Fitting a minibinder to a strand edge

An exposed β-strand poses a chemical problem: its backbone is already hydrogen-bonded to water, and a partner must replace those bonds while accommodating the greasy and charged side chains around them. Here the strand belongs to an ATP-dependent protease peptidase subunit from Alphaproteobacteria.

Target sequence: MKTVWMALGLVALCGSAAAQSACDWGNMRSEGSDENRELVVTNAVGDRSARLYWIDFDGKPVFYAEIPPNGRHVQQTLRRHVWIAENSYGYCDVIFTVENNVEIVIR

Starting 64-residue binder: LVVVAHPRDPDRNGPYVFYVYDARGNLLRAYVARTPEERERARREAREALRQIRREDPDLFAAQ

The two are predicted to dock like this:
Amino acid sequence: MKTVWMALGLVALCGSAAAQSACDWGNMRSEGSDENRELVVTNAVGDRSARLYWIDFDGKPVFYAEIPPNGRHVQQTLRRHVWIAENSYGYCDVIFTVENNVEIVIR
Amino acid sequence: LVVVAHPRDPDRNGPYVFYVYDARGNLLRAYVARTPEERERARREAREALRQIRREDPDLFAAQ
């Protein structure tokens, strides 16, 4: 598996333009499911937050959570849903489709 | 299975990611790291996670 890197220069203070992820998720999109899964994101970075995006059924990113420095976020989700976890450095950290319960650790 | 991803351009400051997959290629864990120190830690964490999950849920690693 390979992660595609995209760097975006964003000024986050005014908010809305920073909603887009630095990732390239291509044609990925969440698919309907009634099978519950759990996604855990641990932000082990002490001076930066991390962001969690859901890729909706139309392939559009939806901001779900900002995870504070040293924070842990538990997200209820469903099998075949697509997520992005990334930090505020403007890197794409991880894109994935949920099949199992998943844990992400960001350092 | 542990797979390592790193920036396509070695001069870029993007992170390394250590992925743990089940036998069907479905993600179980990801460990994101940026510094050489954190990369070695993440590698160790990913390998330990693989061993632990193999013990606790071996069906995830049964042959396809």

All structures and binding effects here come from computation, not measurement. The binder's third strand pairs with target E103, V105 and R107, with loops and a helix alongside. Each trial makes substitutions in the template, the best binder so far.

Trial 1. What does N13V + Y31K do?

Result: The predicted effect is strongly negative. Loop residue N13 lies against target Y91, and strand residue Y31 against target V105. Lysine puts charge beside that valine, a possible cost, but the variant has no reliable placement to inspect.

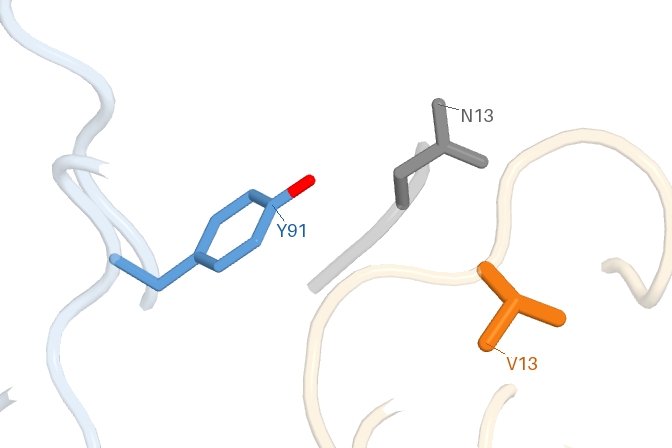
N13V near target Y91, overlaid on the template's pose, with old side chains gray, new ones orange and target residues blue. Each close-up shows one of several predicted models, with close polar atoms joined by dashes; the text counts only contacts that most of the models share.

Trial 2. How does Y21R + A30N fare?

Result: It is predicted to weaken binding greatly, leaving the placement uncertain. Y21 has no lasting target contact, but the A30 backbone hydrogen-bonds to target E103 and V105. Asparagine, larger and polar, may disturb that pairing.

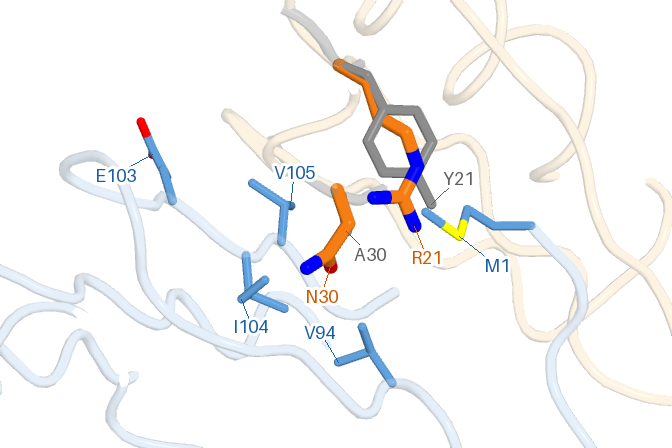
A30N + Y21R on the template's pose, with target V94 and E103 to V105.

Trial 3. What follows from N26R + E38D + D57R?

Result: The modelled interface improves, and this becomes the template. Loop residue 26 still rests against target E99 and gains a backbone hydrogen bond to target N100; arginine plausibly suits the acidic neighbor. The shorter D38, in the helix, touches target R107 but gives up the salt bridge, and binder P15 loses contact with target Y91. Position 57 stays off the interface. No substitution can be credited alone.

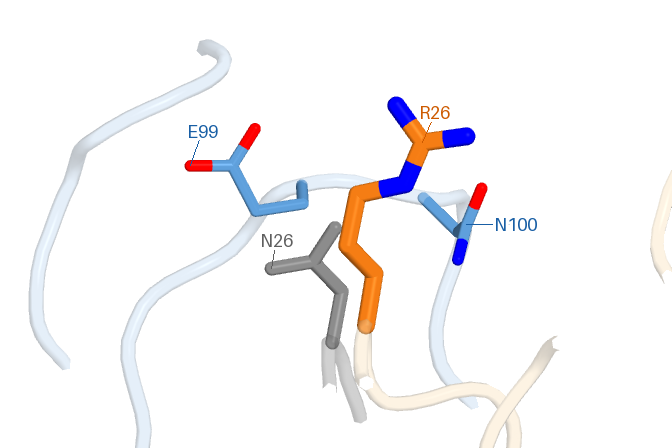
N26R beside target E99 and N100.

Trial 4. What about A30K + A33R, both in the pairing strand?

Result: Predicted binding diminishes sharply, with no dependable arrangement. A33 only grazes target R107, and arginine would bring like charge. Lysine at 30 may crowd the hydrophobic target surface beside the paired backbones.

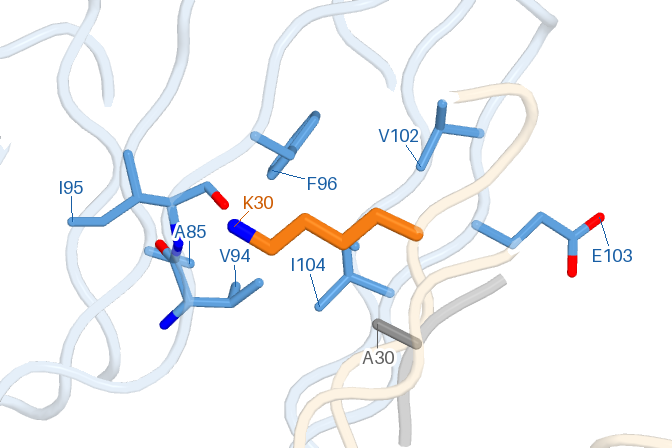
A30K on the template's pose, with target V94, F96 and I104.

Trial 5. Does R26I + L28F change the picture?

Result: The modelled interface deteriorates badly, and docking is uncertain. Isoleucine removes the positive charge beside target E99. L28 touches target N100 and pairs with target E103, where a rigid ring may fit poorly.

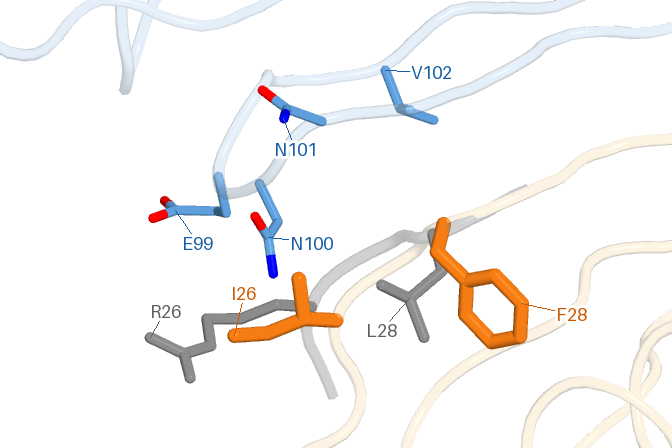
L28F + R26I near target E99 to V102.

Trial 6. What is the effect of R34K + E45H?

Result: The predicted effect is heavily negative, with no settled binding position. Loop residue R34 only brushes target N87, Y91 and D93, and lysine keeps its charge. The likelier cost is removing the helix's E45 salt bridge to target R107.

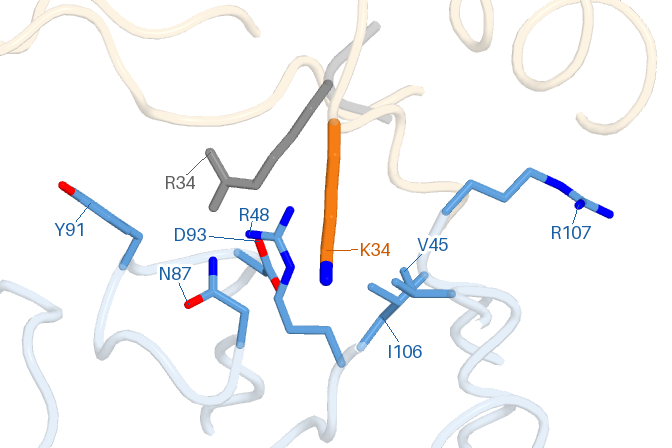
R34K on the template's pose, with target N87, Y91 and D93.

Trial 7. How does A30V + D38Q compare?

Result: It is predicted to weaken binding severely and cannot be placed reliably. Valine normally favors strands, but its branch may not fit at this pairing position. Glutamine also removes a negative charge next to target R107.

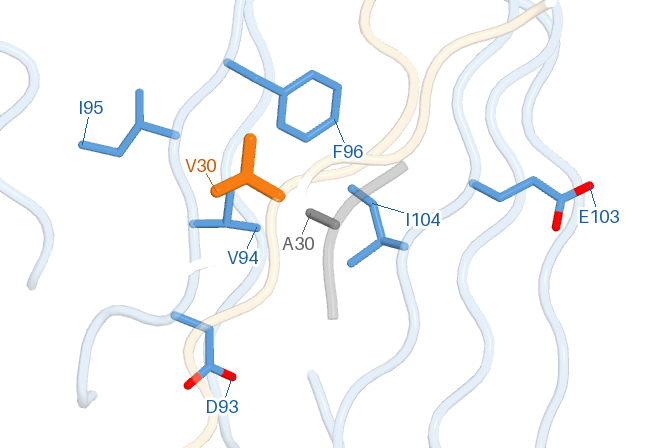
A30V on the template's pose, with target V94, E103 and I104.

Trial 8. What happens with F18Y + R41E?

Result: Predicted binding is essentially unchanged, and the template stays. Strand position 18 makes no steady target contact either way. Helix residue R41 sits against the like-charged target R107, and glutamate turns this into a salt bridge. The contacts do not explain why no gain follows.

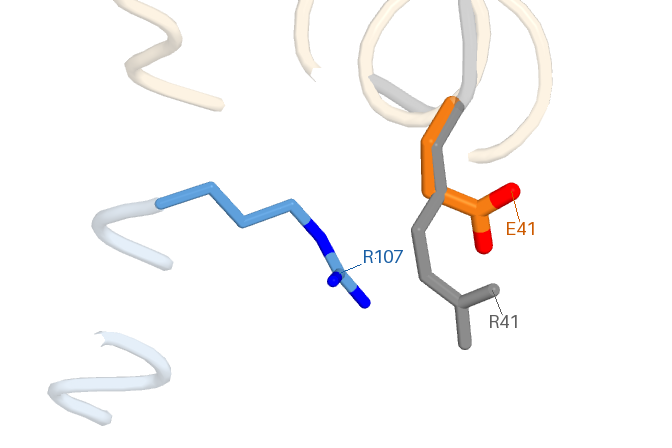
R41E beside target R107.

Trial 9. What comes of R12K + A30G + D38T?

Result: The modelled interface deteriorates markedly. Loop position 12 loses its faint touch on target Y91. G30 keeps the strand pairing, T38 hydrogen-bonds to the target R107 backbone, and binder R34 gains contacts with target V45, N87 and I106. However, binder R26 and L27 lose their backbone hydrogen bonds to target N100. Flexible glycine may loosen the strand, though its role is not isolated.

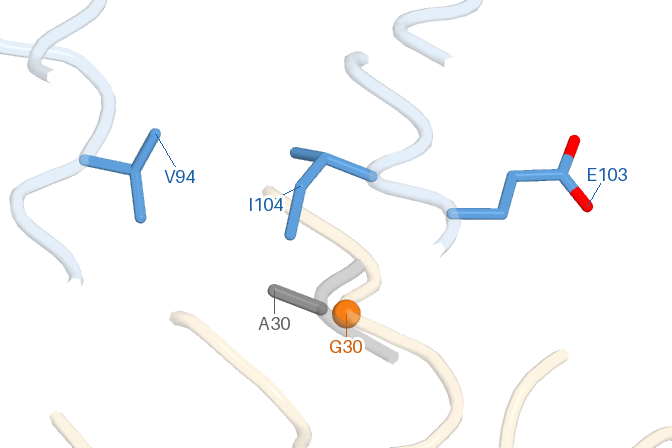
A30G with target V94, E103 and I104.

Trial 10. How does Y31T + R41G perform?

Result: It is predicted to diminish binding greatly. T31 touches target V105 and R107, while G41 nearly loses R107. Binder R29 gains contact with target V105 and R34 a backbone bond to target R107, but R26 approaches the like-charged target R79. Losing the aromatic ring or putting glycine in the helix could outweigh the gains.

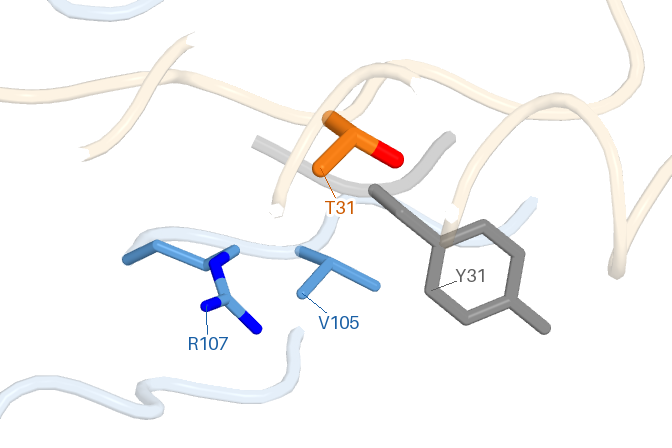
Y31T with target V105 and R107.

Trial 11. What does D22S + E45M bring?

Result: A large negative effect is predicted, with no trustworthy complex. D22, in the second strand, hydrogen-bonds to target N100, which the shorter serine may not reach. Methionine cannot replace the E45 salt bridge to target R107.

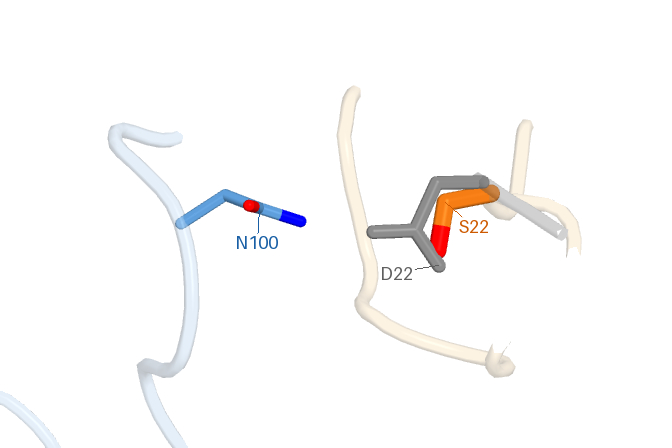
D22S near target N100, on the template's pose.

Trial 12. Where does R12P + Y31I + R34Q lead?

Result: Predicted binding weakens drastically, and the placement is unresolved. R12 and R34 only skim the target around Y91, though proline could reshape the loop. Isoleucine keeps position 31 hydrophobic, but may cover target V105 less well than a ring.

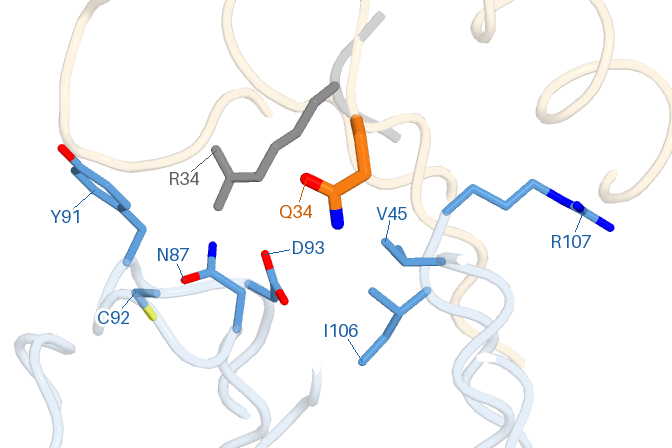
R34Q on the template's pose, with target N87, Y91 and D93.

Trial 13. And R26K + L28F + R34E?

Result: The modelled interface deteriorates severely, with no clear docking. Lysine preserves the charge beside target E99, but E34 brings an acid near target D93. L28F recurs from trial 5, which casts suspicion on it without isolating it.

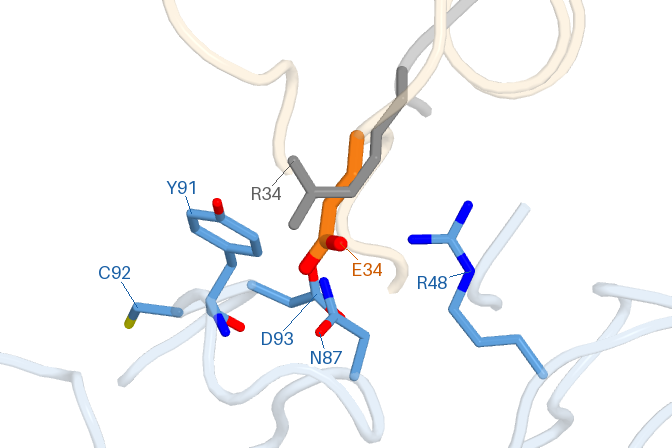
R34E on the template's pose, with target N87, Y91 and D93.

Trial 14. What does P15A + E45K do?

Result: It is predicted to weaken binding sharply, leaving the arrangement in doubt. P15 rests against target D93 and probably stiffens its loop. Lysine at 45 would trade attraction to target R107 for repulsion.

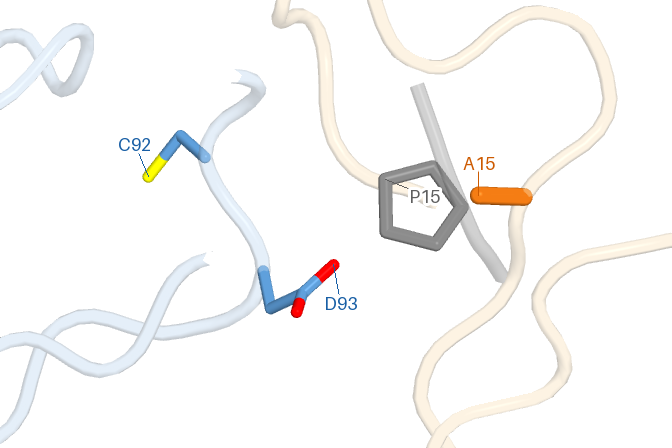
P15A on the template's pose, with target C92 and D93.

Trial 15. How does A30L + V32A + D38F fare?

Result: The predicted effect is strongly negative, with no reliable fit. V32 touches target D93 and pairs with target V105 and R107; alanine is smaller and favors strands less. Leucine may crowd position 30, and phenylalanine removes an acid beside target R107.

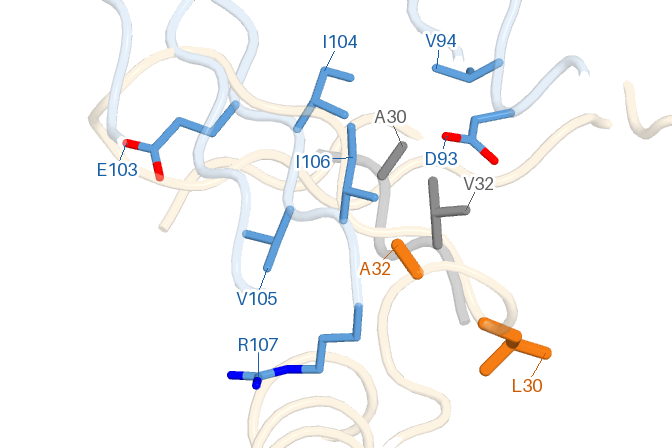
V32A + A30L on the template's pose, with target D93, V94 and E103 to R107.

Trial 16. What follows from V2I + H6P?

Result: The pair is predicted to boost binding and becomes the template. Neither position, in the first strand and the following loop, steadily touches the target, but binder R8 now lies against target C92. Proline may set the loop's shape, or isoleucine may firm up the fold; the trial cannot separate them.

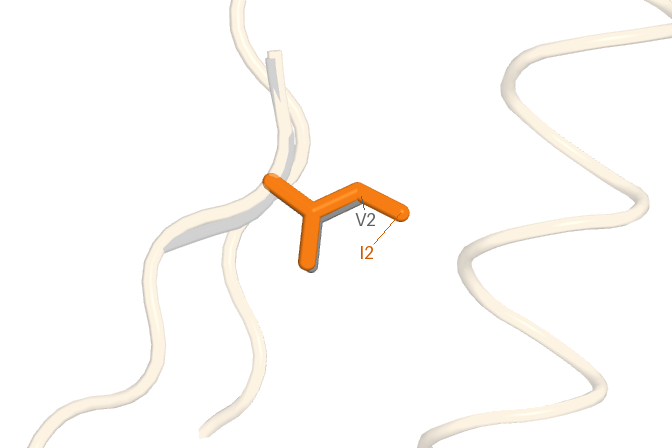
V2I, with no target residue near enough to draw.

Trial 17. What about R8K + A30K + Y31K?

Result: Predicted binding diminishes steeply, and no position on the target is dependable. R8K alters the contact with target C92, while the other lysines put charge in the middle of the pairing strand, probably a poor match for its hydrophobic surroundings.

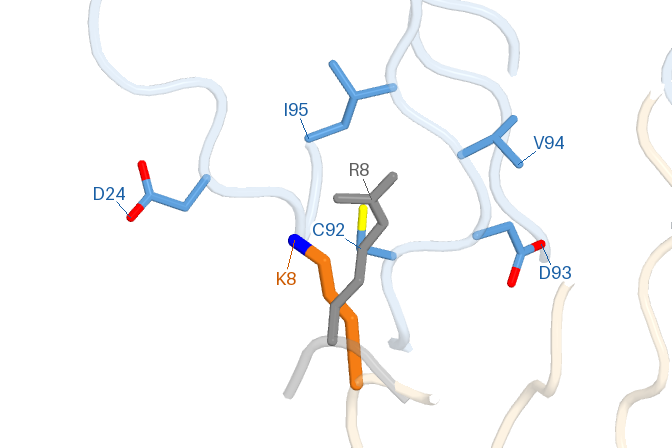
R8K on the template's pose, with target C92 to I95.

Trial 18. What is the effect of R8Q + R41K + E45R?

Result: The modelled interface deteriorates greatly, and the placement is uncertain. Glutamine shortens the side chain touching target C92. Position 41 stays positive and E45R replaces a salt bridge with like charge, so the helix may repel target R107.

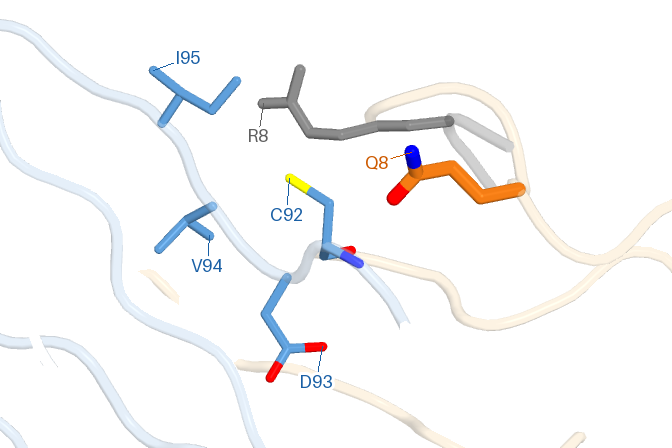
R8Q on the template's pose, with target C92 to I95.

The best design is that of trial 16, carrying V2I + H6P + N26R + E38D + D57R. Its interface is confidently modelled, and it is predicted to bind far better than the start.

Final binder: LIVVAPPRDPDRNGPYVFYVYDARGRLLRAYVARTPEDRERARREAREALRQIRRERPDLFAAQ

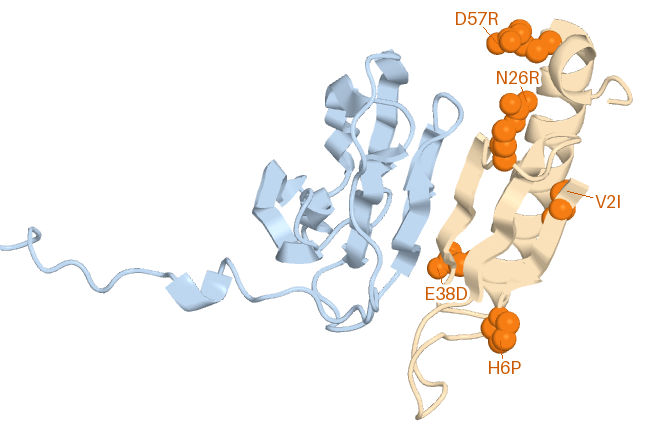
The final complex, target pale blue and binder pale orange, with side chains that differ from the start as orange spheres.

The predictions favor a binder whose L28, A30 and V32 pair backbone to backbone with target E103, V105 and R107. They favor leucine at 28, alanine at 30 and tyrosine at 31 over target V105. In the final model, binder L27 covers target F96 and V102, and R29 forms a salt bridge with target E103.

At one end of this strand, the models favor arginine at 26 beside target E99, with D22 and the backbone of residues 26 and 27 bonding to target N100. At the other, they favor acids at 38 and 45 near target R107, while position 41 appears to accept either charge. Binder R8, D9, N13, P15 and R34 meet the target stretch from Y89 to D93.

The changes to avoid are bulk or glycine at 30, phenylalanine at 28, and loss of the ring at 31 or the acid at 45. Because substitutions always came in groups, each of these preferences is an inference.